Designing a minibinder for a DUF1579 protein

The surface this binder covers is a stretch of beta strands and neighboring loops on a DUF1579 domain-containing protein from an Acidobacteriota bacterium. The binder has 68 residues. Nothing was tested in a laboratory, so all structures and effects on binding are computer predictions.

Target sequence: MKQNLSELEEDSHIVASKNSSQTDFDFHVGKWTIHNKALKTRLKNSDEWFEFESTCETHMILNGFGNVNQYRFETNAMPFDEGFVLRLFNPRSKLWTINWADSNSVVLDVPVIGSFEGKVGTFFSNDIFDDAPIFVRAIYDATEPDVVVWSQAFSPNKGETFETNWIMTARRES

Starting binder: MSRPSSDLALSPDMARKLADALRVMAEHGADVDVDADLDDVDPDGRVRVSFSYDPDAWERGLRLAAER

Co-folded model of the target and the binder:
Amino acid sequence: MKQNLSELEEDSHIVASKNSSQTDFDFHVGKWTIHNKALKTRLKNSDEWFEFESTCETHMILNGFGNVNQYRFETNAMPFDEGFVLRLFNPRSKLWTINWADSNSVVLDVPVIGSFEGKVGTFFSNDIFDDAPIFVRAIYDATEPDVVVWSQAFSPNKGETFETNWIMTARRES
Amino acid sequence: MSRPSSDLALSPDMARKLADALRVMAEHGADVDVDADLDDVDPDGRVRVSFSYDPDAWERGLRLAAER
């Protein structure tokens, strides 16, 4: 019997990886130049992508229990010029919560929640897209600490399949 | 463990965004206290934002909002 991600998130909390820790986002502190690749239409089985540049800077807060991350996007690439990310670590559950806001909104309705296993962090949420429920998956691949790949994918079918719709390749500024 | 807290100096625009985000999260059940005076700009052009939160209550509030 295949276990449904939505039922796991609704009936119990997500379980953090064994070695999840408050230092798992320490690699992200600093300044980054980011190449973006984003899908033009989501959940339409499209293969039409567009590309743009952005930068970000991440600052540690709460003595390592969190960080704040500011994004600035290439003019007219997105419907917003700036992004803000707040990441918080719960030392009891060992889970990270990650919330995004842009210059046109304050808070995403649904943060992603998850943890790192080694240098790969996987995060999930339930959200709404085009008035229908979706699952969101975000993945941080920090295998190379100076070149970090983040991706976002949506699932319209409770995690059975995911369509990647945004990839950020971040290179640390020297 | 004591309730975690932070005291940050941010640009006025970022201070507003953080304070607004924390207040919206509190409305969705996160246990967070935020203190920011957006008109009180220090000599370096920055605004102080202070906040504290209960990590377990924060995680619970966000999960409840996600279930909507």
């Amino acid at each position: 019997m295949k276990q449904n991600l939505s039922e796991l998130e609704e009936d119990s909390h997500i379980v953090a990886s064994k070695n999840s820790s408050q230092t798992d986002f320490d690699f992200h502190v600093g300044k980054w130049t980011i190449h973006n690749k984003a899908l033009k239409t989501r959940l339409k089985n499209s293969d039409e992508w567009f590309e743009f540049e952005s930068t970000c800077e991440t600052h540690m807060i709460l003595n390592g229990f969190g960080n704040v991350n500011q994004y600035r996007f290439e003019t007219n690439a997105m419907p917003f010029d700036e992004g803000f990310v707040l990441r918080l670590f719960n030392p009891r559950s060992k889970l990270w919560t990650i919330n995004w806001a842009d210059s046109n909104s304050v808070v995403l309705d649904v943060p992603v929640i998850g943890s790192f296993e080694g240098k790969v962090g996987t995060f999930f949420s339930n959200d709404i897209f085009d008035d229908a429920p979706i699952f969101v998956r975000a993945i941080y691949d920090a295998t190379e600490p100076d070149v970090v790949v983040w991706s976002q994918a949506f699932s319209p079918n409770k995690g059975e399949t995911f369509e990647t719709n945004w990839i950020m390749t971040a290179r640390r500024e020297s | 463990m004591s309730r975690p807290s932070s005291d940050l100096a941010l640009s006025p625009d970022m201070a507003r965004k953080l304070a607004d985000a924390l207040r919206v999260m509190a409305e969705h059940g996160a246990d967070v206290d935020v203190d920011a005076d957006l008109d009180d700009v220090d000599p370096d052009g920055r605004v102080r934002v202070s906040f504290s939160y209960d990590p377990d209550a924060w995680e619970r509030g966000l999960r409840l909002a996600a279930e909507r």

Mutations always refer to the binder, and each design is built from and compared with the best design so far.

What does S6→V + V24→F + E59→L do to the starting binder, which has no reliably placed contacts? The design scores below the start. Its position remains uncertain too, so contacts cannot explain the drop.

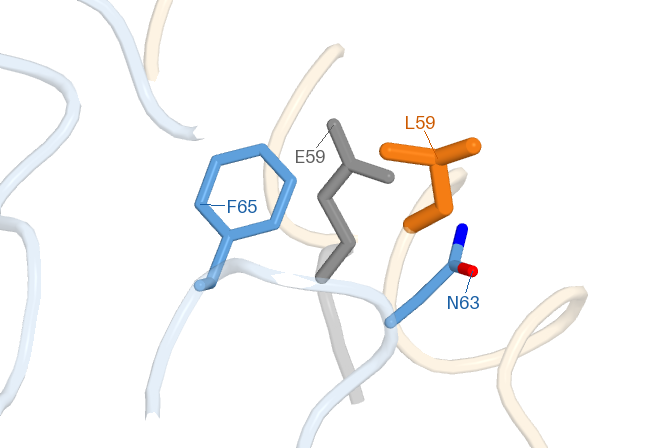
E59→L near target N63 and F65; close-ups show old side chains in gray, new ones in orange and target residues in blue. The close-ups each come from a single predicted structure, whose polar contacts are dashed; a bond that most other predictions lack is treated as absent in the text.

How does S6→P + Y53→H fare, changing two strand residues with no established partners? Predicted affinity is lower. Proline often disrupts strands, but there is no dependable pose to confirm that explanation.

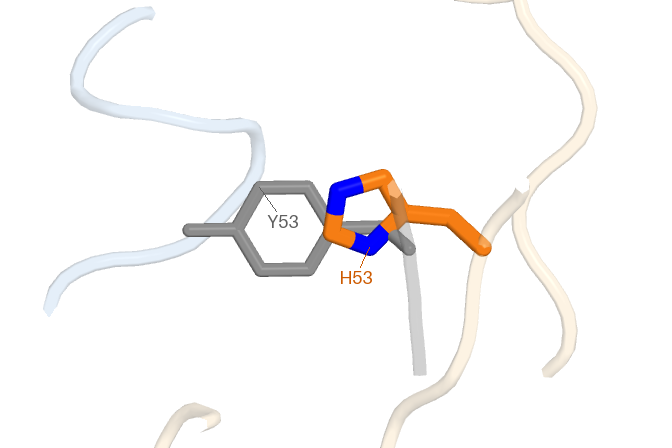
Y53→H, with no target residue close enough to draw.

What follows from A21→M + R63→H, one mutation in each helix, at sites also without known partners? This design scores above the start and is kept. A credible pose appears, with M21 against target L86, N99, W100 and L108, while H63 grazes target I113. The longer methionine probably fills a largely nonpolar patch that alanine cannot reach.

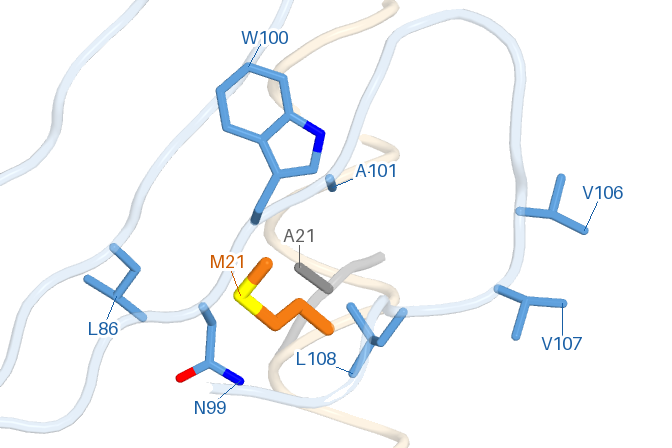
A21→M with target L86, N99, W100 and L108.

What about R16→P + F51→W + E59→Q? R16 has no stable partner, F51 touches target I61, and E59 hydrogen-bonds to target N90 and S93 and touches I113. The design is a far poorer predicted binder. The pose becomes unreliable, perhaps through proline in a helix, extra bulk or the lost charge.

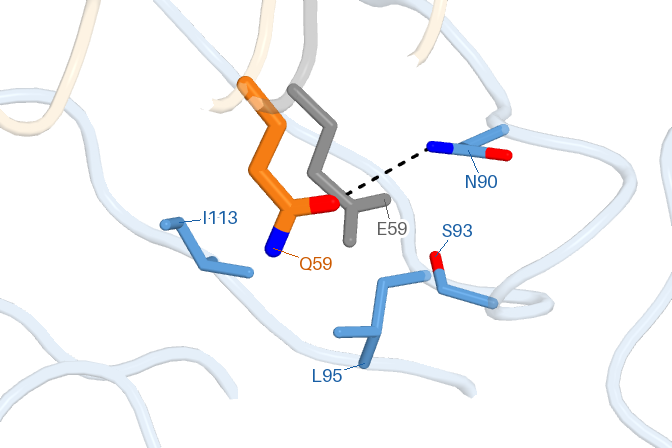
E59→Q with target N90, S93, L95 and I113.

How does D13→T + L18→Y compare, given that D13 sits near the like-charged target E82 and L18 touches target F84 and L86? It scores far below the best design so far. No clear pose survives. Removing a repulsion ought to help, so suspicion falls on the bulky, polar tyrosine.

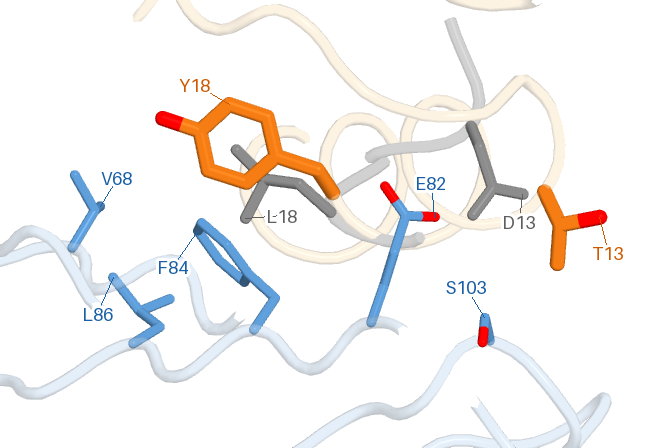
L18→Y + D13→T with target V68, E82, F84 and L86.

What happens with S6→G + M14→P, where S6 rests on target L62 and M14 on target F84? The design is predicted to bind more weakly. Its placement is uncertain, plausibly because glycine loosens the first strand or proline distorts the first helix.

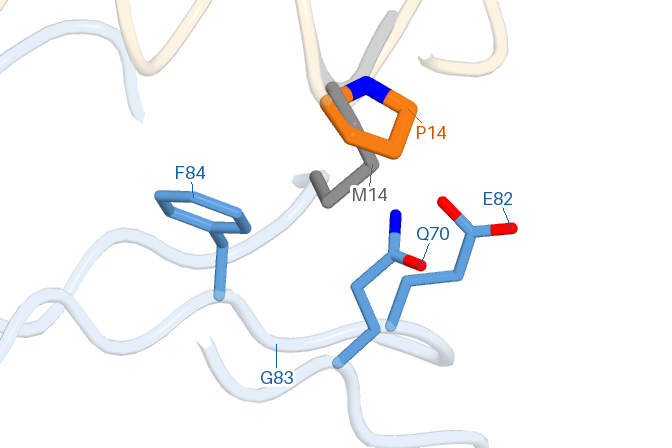
M14→P with target Q70, E82, G83 and F84.

What comes of K17→F + Y53→I? K17 makes no lasting contact, while Y53, in the third strand, lies against target L62 and L88. Predicted affinity is much lower. The model cannot place the binder reliably; isoleucine may be a poor substitute for the broad tyrosine ring.

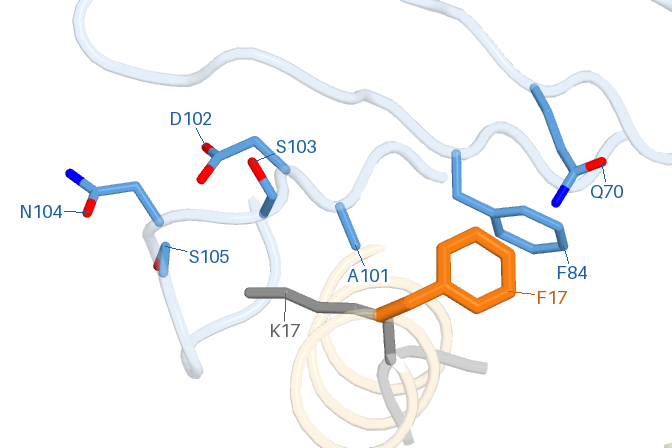
K17→F with target Q70, F84, D102 and S103.

And K17→Y + A66→M, at helix and loop positions that both lack steady partners? This is a better predicted binder and is carried forward. Y17 hydrogen-bonds to target E82 and leans on F84, while M66 reaches target V110 and S125. Either new anchor could explain the gain, and tyrosine offers E82 a hydroxyl that phenylalanine lacks.

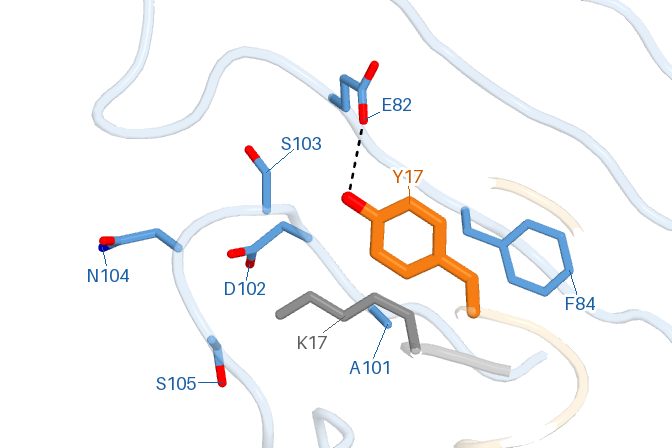
K17→Y with target E82, F84, D102 and S103.

What is the effect of L18→V + M66→K, when L18 touches target V68, F84 and L86, and M66 touches target V110 and S125? The design scores far below the best design so far. The pose is no longer trustworthy. Valine may be too short, and lysine may bring charge where a nonpolar chain fits.

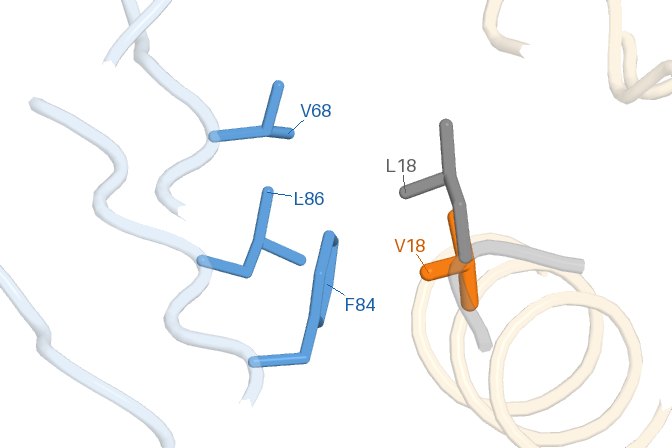
L18→V with target V68, F84 and L86.

How about L18→R + D56→W + R68→M? L18 holds the same nonpolar patch, D56 hydrogen-bonds to target N90 and forms a salt bridge with R92, and R68 brushes target N126 and I128. Predicted binding is far weaker. No convincing pose remains, and both a buried arginine and the broken salt bridge are plausible causes.

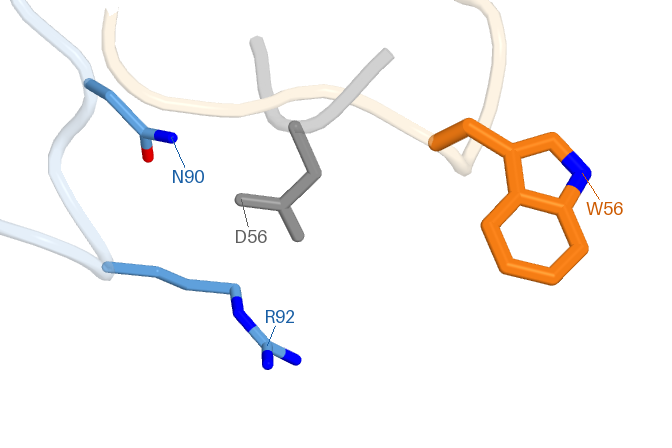
D56→W with target N90 and R92.

Where does D13→S + L62→A lead, with D13 still beside target E82 and binder L62 against target T97, P111 and I113? Predicted affinity is much higher, and both mutations stay. S13 hydrogen-bonds to target E82, apparently turning repulsion into attraction. A62 keeps target P111 and I113 and may let the second helix sit closer. Elsewhere, binder L10 gains target F84 and Y17 gains target D102.

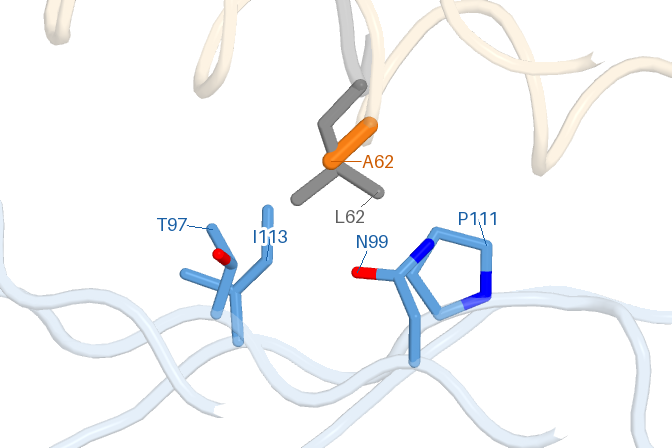
L62→A with target T97, P111 and I113.

What does D56→Y + R68→G change? D56 pairs with target N90 and R92, and R68 now touches target D109 and V110 and forms a salt bridge with D127. The design is a much poorer predicted binder. The pose shifts: Y56 meets target F65, P91 and the R92 backbone, and G68 has no steady partner. Losing both salt bridges probably outweighs the new contacts.

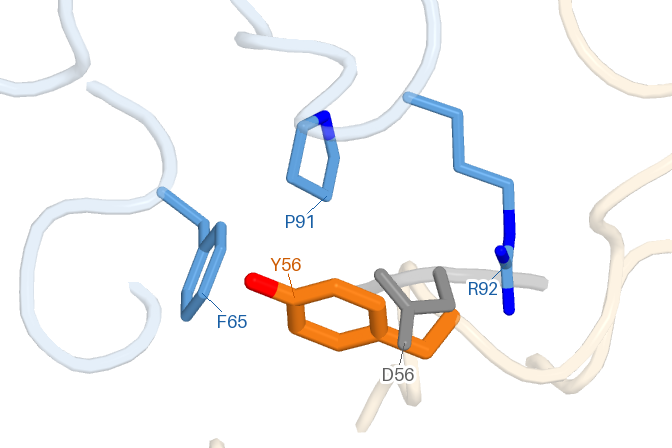
D56→Y with target F65, P91 and R92.

How does M21→I + H63→R + E67→R perform? M21 touches target L86, N99, W100 and A101, H63 touches target I113, and E67 has no stable partner. The design is predicted to bind more tightly and becomes the best design so far. I21 keeps the same neighbors, while the restored R63 adds a salt bridge to target D11. R67 forms another with target D127, touches V110 and hydrogen-bonds to the backbone at L108, N126 and D127. Matching these acidic residues is the likely benefit.

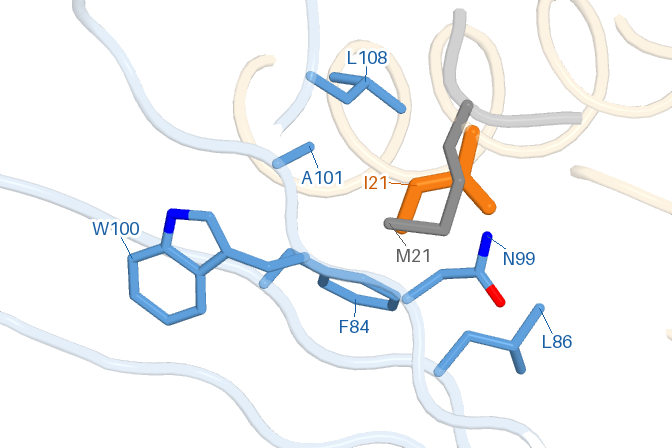
M21→I with target L86, N99, W100 and A101.

What results from S6→Y + L10→I + S13→T, whose original residues meet target L62, F84 and E82, respectively? It scores below the best design so far. Y6 adds target I61, but I10 loses F84 and T13 only skims E82. The two beta-branched side chains may be poorly shaped to preserve those contacts.

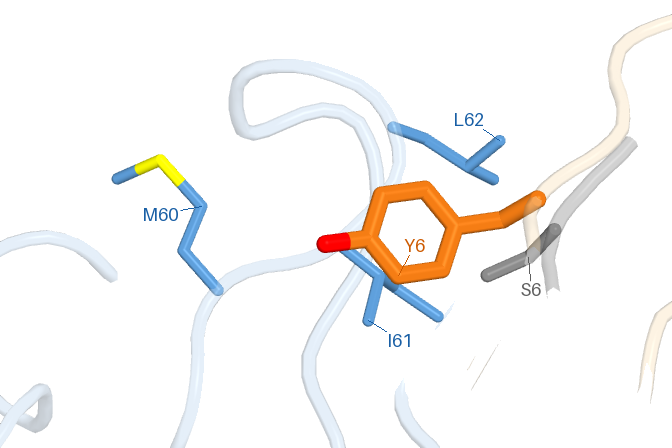
S6→Y with target M60, I61 and L62.

What about Y53→R + M66→S, where Y53 touches target L62 and L88, and M66 now touches target I113, S125 and N126? Predicted affinity is far lower. The binder shifts, with R53 keeping target L62 and hydrogen-bonding to the F89 backbone but losing L88, while S66 has no lasting contact. Reduced nonpolar packing is a likely cause.

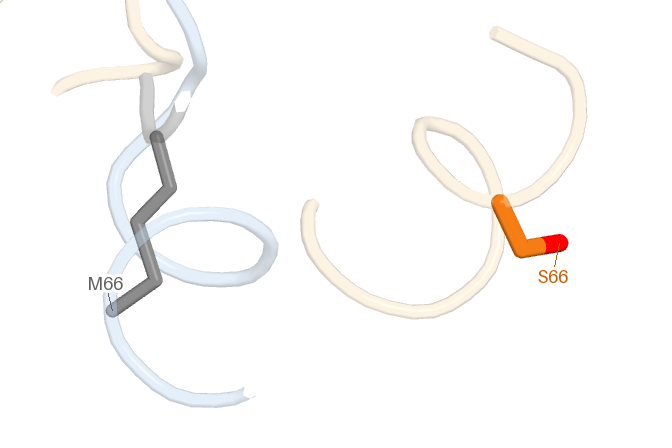
M66→S, with no target residue close enough to draw.

How does L18→M + D20→M compare, with L18 against target F84 and D20 just reaching target V106 and L108? Predicted affinity is about the same, and the mutations are not kept. M18 touches target F84 and L86, and M20 touches L108, but binder I21 loses target W100. Flexible, nonpolar methionine seems an acceptable stand-in for leucine.

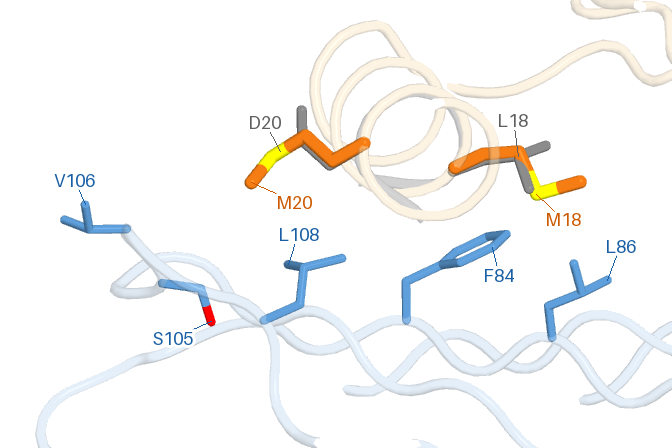
L18→M + D20→M with target F84, L86, V106 and L108.

What happens with M14→R + A62→L, when M14 touches target Q70, E82 and F84, and A62 touches target P111 and I113? The design is predicted to bind more weakly. R14 loses E82 despite its opposite charge. Binder L62 adds target T97 and V110, but nearby W58 loses target L86 and P55 loses target P91, suggesting that leucine displaces the helix.

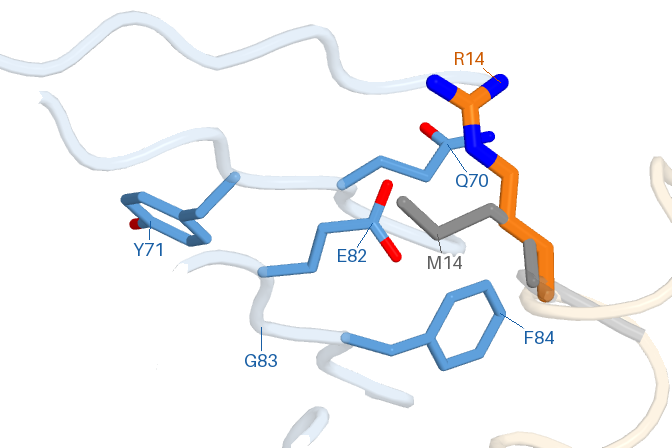
M14→R with target Q70, E82 and F84.

The best design overall carries D13→S + K17→Y + A21→I + L62→A + A66→M + E67→R. It scores far above the start, and its interface is modelled with confidence.

Final binder: MSRPSSDLALSPSMARYLADILRVMAEHGADVDVDADLDDVDPDGRVRVSFSYDPDAWERGARLAMRR

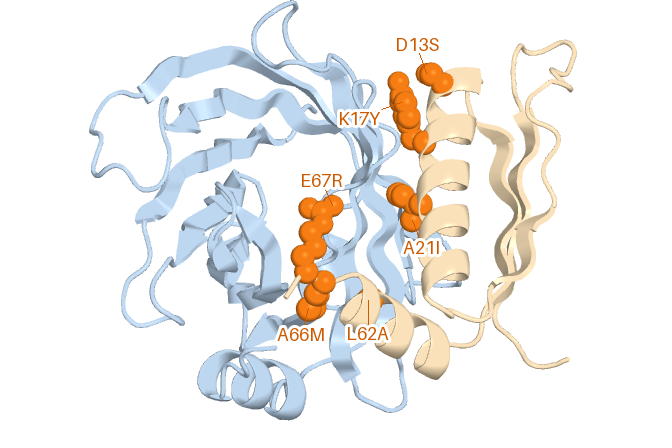
The final complex, with the target pale blue, the binder pale orange and side chains that differ from the start as orange spheres.

Because mutations came in groups, individual preferences are inferences. On the first helix, the predictions favor nonpolar side chains at 14, 18 and 21 over target F84 and L86, helped by L10 in the preceding strand, with S13 and Y17 hydrogen-bonding to target E82. Across the rest of the site, they favor aromatic Y53 and W58 against target L88, acidic D56 and E59 at the target's N90 to S93 stretch, a small residue at 62 and methionine at 66. Arginines at 63 and 67 suit target D11 and D127.

The predictions argue against an acid at 13, proline within the first helix, tyrosine, valine or arginine at 18, an aromatic replacement for D56, and lysine or serine at 66.